The starting design was a 126-residue nanobody (VHH) set against an XRE family transcriptional regulator. Its CDR1 loop reached across the middle of the site, touching both the target's strands and the loop between two of its helices. CDR3 covered that loop and the end of the preceding helix, while CDR2 and a framework residue added contacts on the strand side.

Target sequence: MKKIPLSKYLEEHGTQAALAAALGVNQSAISQMVRAGRSIEITLYDDGSIEANEIRPIPARPKRTAA

Starting nanobody sequence: EVQLVESGGGLVQPGGSLRLSCAASGFTLSWYFMSWVRQAPGKGLEWIGRIEVGGALEYNPSLKSLVTISRDNSKNTLYLQMNSLRAEDTATYYCARGKPTDDPTEEAYLSYIDYWGQGTTVTVSS

The two are predicted to dock like this:
Amino acid sequence: MKKIPLSKYLEEHGTQAALAAALGVNQSAISQMVRAGRSIEITLYDDGSIEANEIRPIPARPKRTAA
Amino acid sequence: EVQLVESGGGLVQPGGSLRLSCAASGFTLSWYFMSWVRQAPGKGLEWIGRIEVGGALEYNPSLKSLVTISRDNSKNTLYLQMNSLRAEDTATYYCARGKPTDDPTEEAYLSYIDYWGQGTTVTVSS
């Protein structure tokens, strides 16, 4: 499987209409995700099935990682 | 590297059937729009049809009754089944990977192709 941002999916893999059909949503939902700049991740499975998830980072506390 | 290798071409009699195969390597075939295109001797390119990432099929209306596109994702292979072949179906047949487009014109489908196979030749003759 492969995970990519929605914007890269639309450049190389599928149209908004085709993605909407594959996900079972209206194309207007895909268009809104793009216009709103939502952090949507597309998962491409080897059998050709597709998932979409909104990615929301867990807010990080400042860490002392350099030492 | 992206490679597309067609096979299954050859000499077939009118009325016969033939299945062409396209082995893809360097990428996962089911993640892209994939097309079949043909070129008869001395003619231009003719788009046959495509399969979309989600599995939806689209065919050239003039060829729809004669062809079936399928894929086997476990073998990373695209197929073209052709039935009731005629002399005018004599051509080189190409497997192609394209960028997505919603423009329904043959010119748009052909212009969005970024990788071509080498082709396999089908000759329909008695």

All structures described here, and every gain, loss or lack of change in binding, were computed rather than measured. Residues are numbered sequentially along each chain, not by an antibody scheme.

In CDR1, Ser30 hydrogen-bonded to the backbone of target Asp46, and Trp31 lay against target Met1, Lys2, Leu44 and Tyr45. Tyr32 rested on target His13, and Phe33 on target Gly14, Thr15 and Ala18. Val53 of CDR2 met target His13 and Ile50, and framework Asn73 bonded to the backbone of target Asp47. In CDR3, Pro100 fitted against the target segment from Glu11 to Thr15, and Asp102 hydrogen-bonded to target Thr15. Each variant was made from, and compared with, the best design up to that point, termed the incumbent.

S30D, in CDR1, was predicted to impair binding. The serine had bonded to the backbone of target Asp46, whereas the aspartate variant could not be placed reliably. A carboxylate cannot donate a hydrogen bond as a hydroxyl does, and it may also have been repelled by target Asp46 and Asp47.

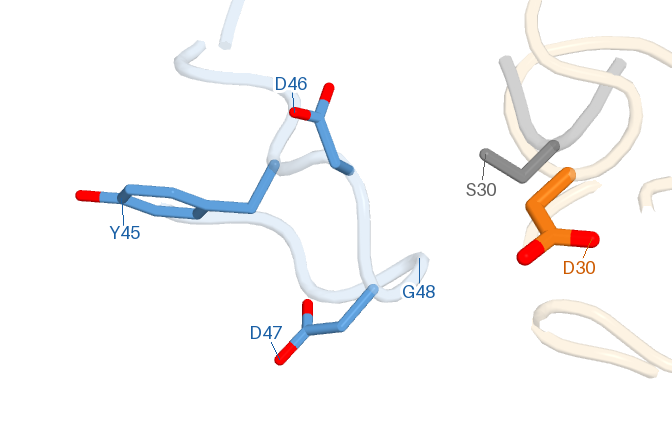
S30D is shown beside target Tyr45, Asp46, Asp47 and Gly48, with the old side chain in gray, the new one in orange and target residues in blue. Dashes in these pictures mark polar contacts in a single prediction; a bond that most other predictions lack is treated as absent in the text.

F33H, also in CDR1, came out behind in the prediction. Phenylalanine had covered target Gly14, Thr15 and Ala18, and no dependable arrangement emerged with histidine. Those small residues plausibly offered a shallow surface better matched by a broad nonpolar ring than by the smaller, polar imidazole.

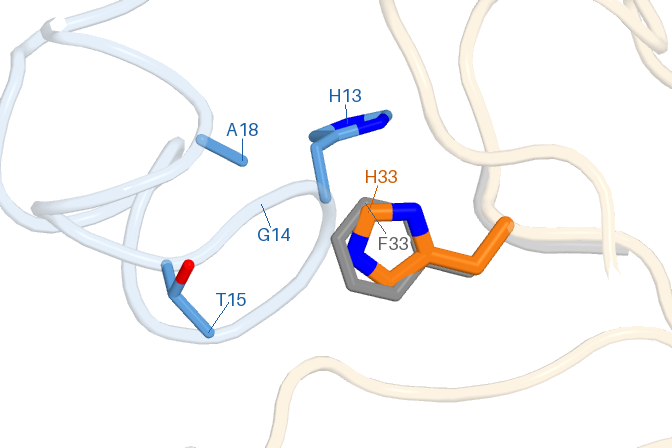
F33H is shown with target His13, Gly14, Thr15 and Ala18.

G98A, at the base of CDR3, was predicted to improve binding and was carried forward. Glycine and alanine alike only grazed target Glu12, and binder Phe33 lost its contact with target Thr15, so the contacts did not explain the gain. One possibility is that alanine, which allows fewer backbone conformations, steadied the loop.

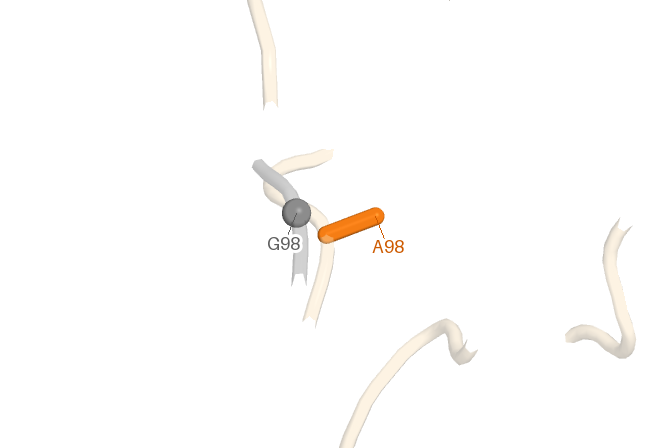
G98A is shown in close-up, with no target residue near enough to be drawn.

With P100Y in CDR3, predicted affinity decreased sharply. Proline had nestled against the whole target stretch from Glu11 to Thr15, but the model found no convincing placement for the tyrosine variant. The large phenol ring may not have fitted there, and the backbone restraint of proline was given up as well.

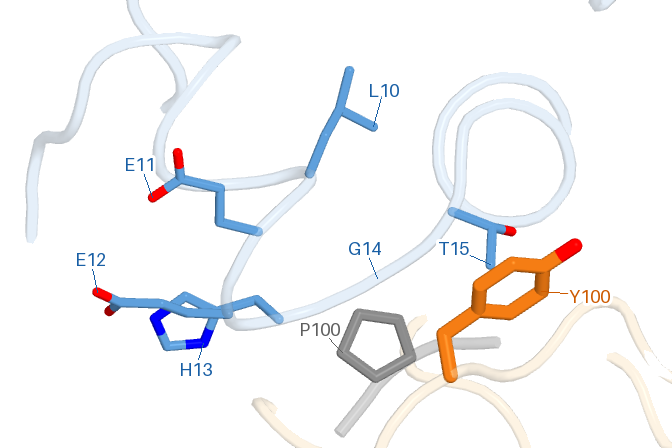
P100Y is shown against target residues Leu10 to Thr15.

W31Y, in CDR1, came out ahead in the prediction and joined G98A in the incumbent. Tyrosine kept the packing against target Met1, Lys2 and Leu44, along with the hydrogen bond from its own backbone to target His13. The tryptophan's bond to the backbone of target Tyr45 gave way to packing on that residue, and new hydrogen bonds reached target Asp46 and the backbone of target Met1. An aromatic ring tipped with a hydroxyl seemed well suited to this mix of nonpolar and polar groups.

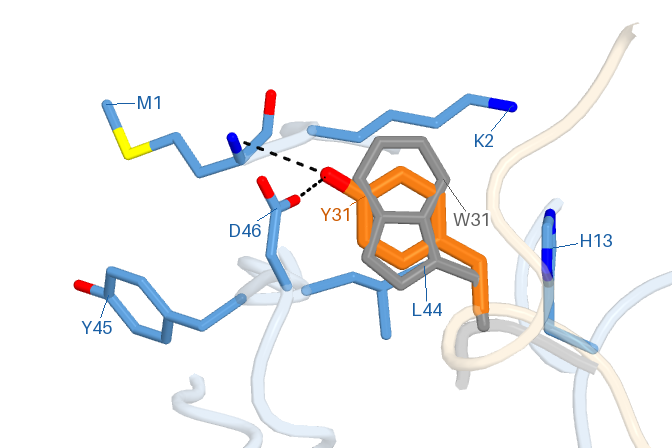
W31Y is shown with target Met1, Lys2, His13, Leu44, Tyr45 and Asp46.

The F33Q variant was much less likely to bind, by the model. In the incumbent, the phenyl ring lay on target His13, Gly14 and Ala18; with glutamine, the binding geometry was uncertain. A flexible polar amide was presumably a poor substitute for a flat hydrophobic face.

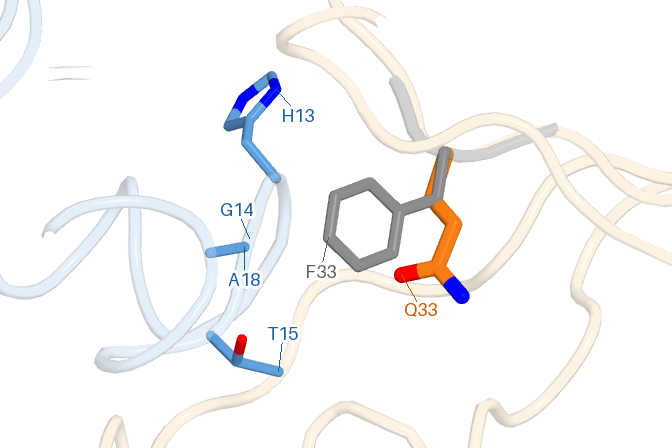
F33Q is laid onto the earlier design's pose, beside target His13, Gly14, Thr15 and Ala18.

Y32V, in CDR1, was predicted to be very harmful. Tyrosine had packed against target His13, while valine made only glancing contact with that residue and target Glu12. Binder Tyr31 gained a hydrogen bond to the backbone of target Lys2, which did not compensate. The short, branched side chain probably lacked the reach to cover the histidine.

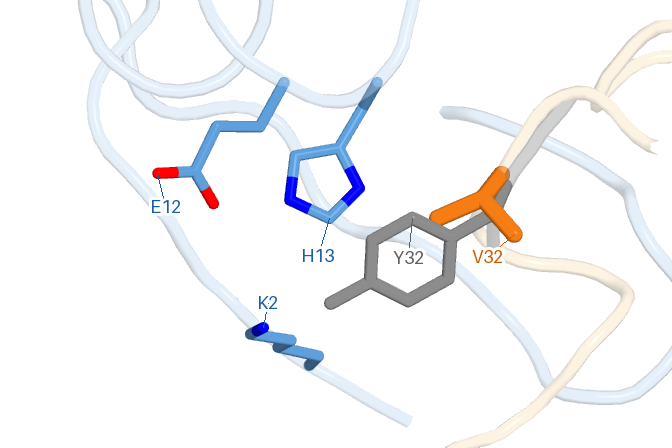
Y32V is shown with target Lys2, Glu12 and His13.

Y32S fell far behind the incumbent in the prediction. It removed the ring that had rested on target His13, and the complex could no longer be modelled with confidence. Since neither a small nonpolar residue nor a small hydroxyl-bearing one could replace tyrosine, the ring itself was likely the important feature.

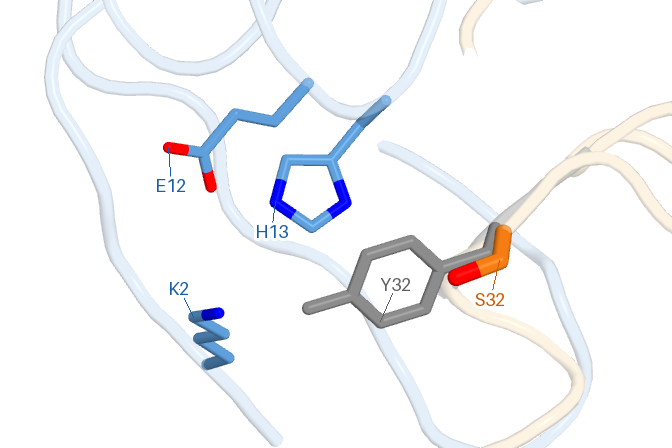
Y32S is shown beside target Lys2, Glu12 and His13.

Y31N was predicted to impair binding severely. Asparagine retained the backbone hydrogen bond to target His13 and the contact with target Leu44, and it bonded to the backbone of target Tyr45. However, packing against target Met1, Lys2 and Tyr45 disappeared, as did the bonds to target Met1 and Asp46, and the nanobody shifted. Both tryptophan and tyrosine had fared better, suggesting that hydrogen bonding here needed the support of an aromatic surface.

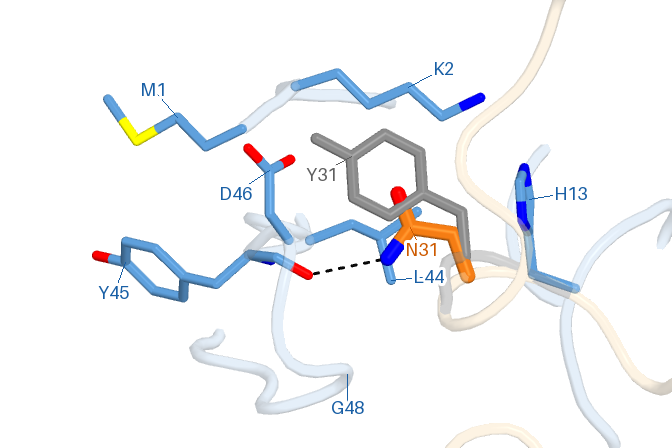
Y31N is shown among target Met1, Lys2, His13, Leu44, Tyr45, Asp46 and Gly48.

F33L brought a large decrease in predicted affinity. Where phenylalanine had spanned target His13, Gly14 and Ala18, leucine only brushed the histidine, and the binder settled in a different position. Hydrophobicity alone therefore appeared insufficient, and the size and flatness of the ring probably mattered too.

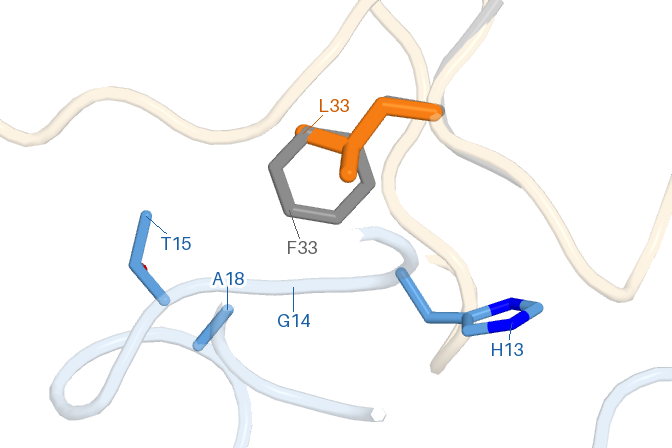
F33L is shown next to target His13, Gly14, Thr15 and Ala18.

F33R made the nanobody far less likely to bind, by the model. No trustworthy pose replaced the one in which the ring covered target His13, Gly14 and Ala18. That patch had no acidic side chain to pair with arginine, so burying the charge would probably have been costly. The incumbent kept Phe33.

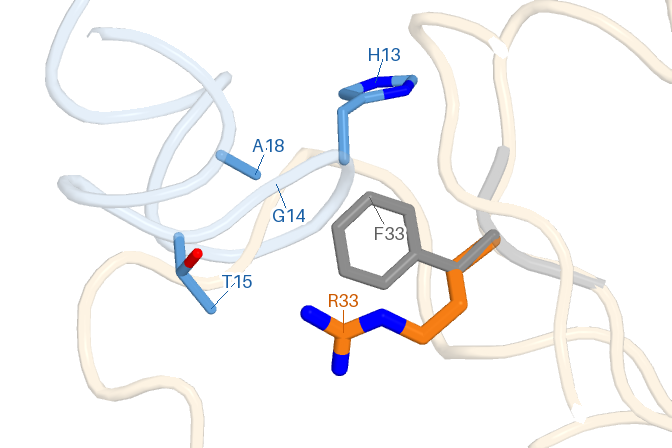
F33R is laid onto the earlier design's pose, with target His13, Gly14, Thr15 and Ala18.

With D114K, near the end of CDR3, predicted affinity increased, and the mutation was retained alongside W31Y/G98A. Aspartate had made no consistent contact with the target, whereas lysine formed a salt bridge with target Glu12. The gain plausibly came from placing a long, positive side chain near the acidic end of this helix, where the binder had previously carried a like charge.

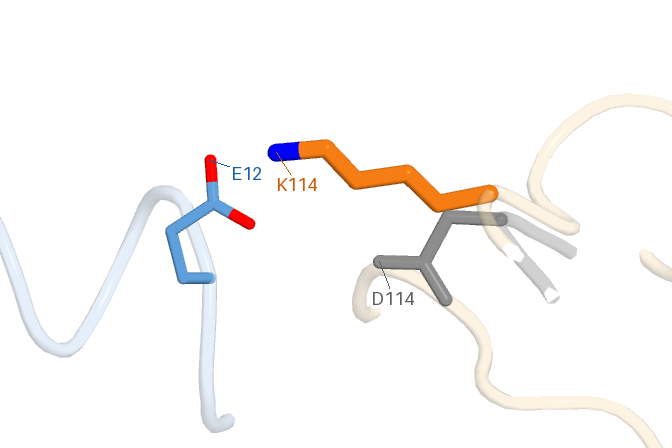
D114K is shown with target Glu12.

G54A, in CDR2, was predicted to be helpful and became part of the incumbent. Glycine had lightly touched target Gly48, and alanine also came just within reach of target Ala22. The methyl group may have filled a little space at the rim of the interface or stiffened the loop, although such faint contacts could not settle the cause.

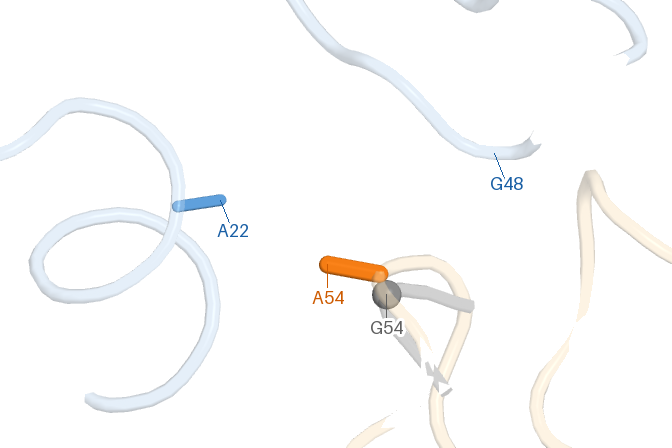
G54A is shown with target Ala22 and Gly48.

K99N, in CDR3, came out far behind in the prediction. Lysine had only skirted target Glu11 and Glu12, and asparagine held no lasting contact. Nevertheless, the nanobody moved, and binder Phe33, Val53 and Pro100 lost their packing on target His13, Gly48 and Thr15, respectively. The lysine may have helped to orient the binder through attraction to the glutamates, or supported the shape of CDR3.

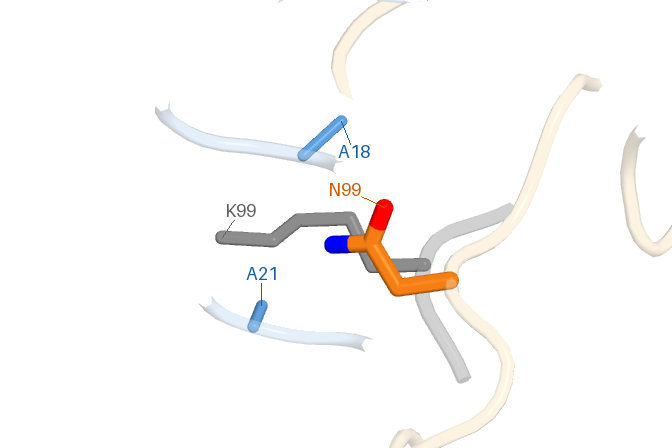
K99N is shown with the old binder laid onto the new pose, near target Ala18 and Ala21.

S30D, now made on the W31Y/G54A/G98A/D114K incumbent, was predicted to impair binding strongly. The serine's hydrogen bond to the backbone of target Asp46 was reduced to a marginal contact. Binder Asn73 switched its bond from the backbone of target Asp47 to that of Asp46, while binder Phe33 and Val53 came away from target Ala18 and Gly48. Aspartate was thus disfavored in both backgrounds, consistent with a poor match to this acidic turn.

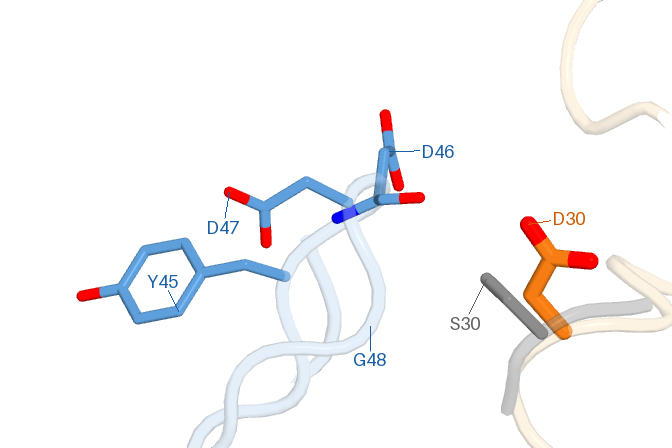
S30D is shown beside target residues Tyr45 to Gly48.

The CDR3 variant T101I was less likely to bind, by the model. Neither side chain did more than graze target Thr15, but other contacts suffered. Binder Pro100 and Asp102 lost, respectively, their packing and hydrogen bond to that threonine, and the salt bridge from binder Lys114 to target Glu12 disappeared. The bulkier, nonpolar isoleucine may have altered how the loop sat.

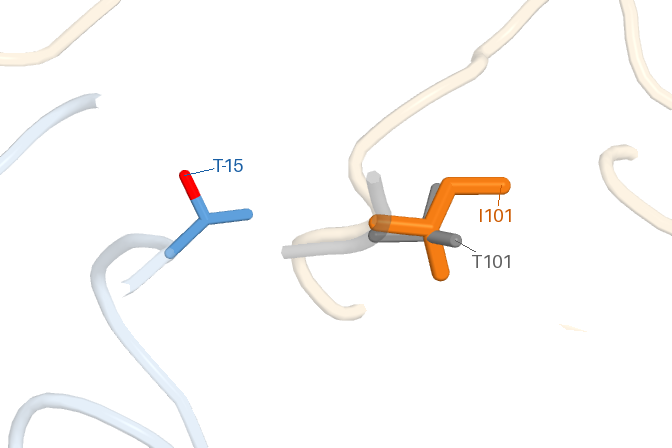
T101I is shown with target Thr15.

V53H, in CDR2, decreased predicted affinity. Valine had packed against target Gly48 and Ile50. Histidine kept the Ile50 contact, packed on and hydrogen-bonded to target Tyr9, and bonded to the backbone of target Gly48. In exchange, binder Asn73 lost its bond to target Asp47, and binder Pro100 lost contact with target Glu11 and Thr15. Accommodating the larger residue apparently cost more across the interface than it gained locally.

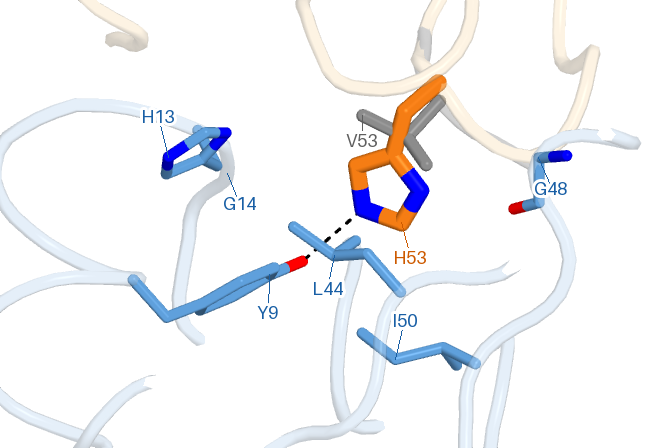
V53H is shown with target Tyr9, His13, Gly14, Leu44, Gly48 and Ile50.

P100N was predicted to be highly harmful. Proline's close fit along target Glu11 to Thr15 gave way to a complex too uncertain to interpret. Asparagine is much nearer to proline in size than tyrosine is, so excess bulk alone was unlikely to explain the sensitivity of this position.

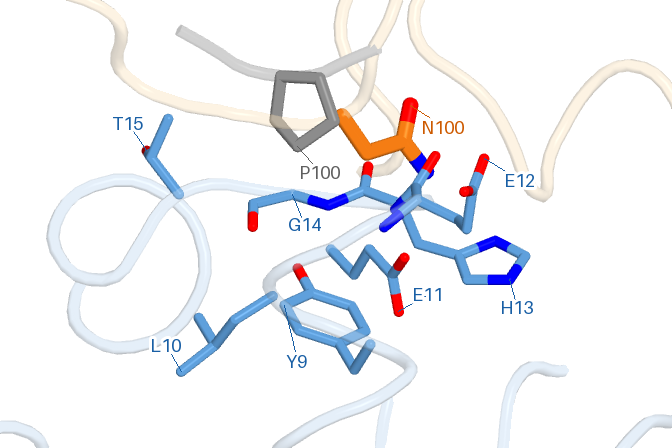
P100N is laid onto the earlier design's pose, against target residues Tyr9 to Thr15.

P100A lowered predicted affinity steeply. Of the target segment from Glu11 to Thr15, alanine contacted only Gly14, and binder Lys114 lost its salt bridge to target Glu12. Together with the tyrosine and asparagine variants, this suggested that proline supplied both a compact packing surface and a backbone shape that positioned the rest of CDR3.

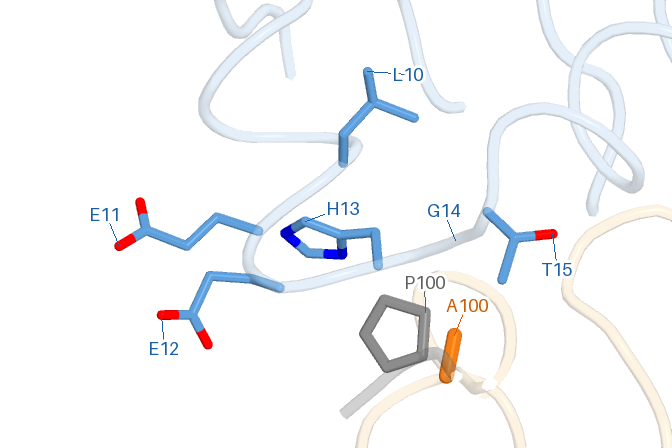
P100A is shown with target residues Leu10 to Thr15.

The best design of the series carried W31Y/G54A/G98A/D114K. It came out far ahead of the starting design in the prediction, and its interface was modelled with confidence.

Final nanobody sequence: EVQLVESGGGLVQPGGSLRLSCAASGFTLSYYFMSWVRQAPGKGLEWIGRIEVAGALEYNPSLKSLVTISRDNSKNTLYLQMNSLRAEDTATYYCARAKPTDDPTEEAYLSYIKYWGQGTTVTVSS

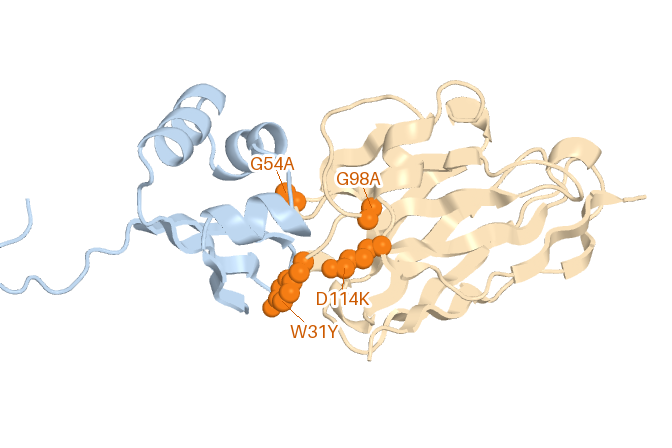
The whole final complex is shown with the target in pale blue, the binder in pale orange and the side chains that differ from the start as orange spheres.

Overall, the predictions favored a binder that surrounded target His13 and the adjoining loop with an aromatic run in CDR1 and a proline in CDR3. Binder position 31 was best served by tyrosine, which packed on the target's strands while bonding to target Met1 and Asp46. Position 32 favored a tyrosine ring on target His13, and in the final model this residue also bonded to target Lys2. Position 33 favored the flat, nonpolar phenylalanine over target His13, Gly14 and Ala18, and position 100 favored proline over every replacement tried.

Around this core, the model preferred a small, neutral hydrogen-bond donor at binder position 30, a compact valine at 53, and alanine over glycine at 54 and 98. It also favored lysines at 99 and 114, near the target's Glu11 and Glu12, and threonine over isoleucine at 101. Binder Asn73 and Asp102 supplied further hydrogen bonds but were not varied. The predictions argued against negative charge facing target Glu12 or the Asp46–Asp47 turn, against shrinking or replacing the rings of the core, and against bulkier residues at binder positions 53 and 101, where the mutations tried disturbed contacts elsewhere in the interface.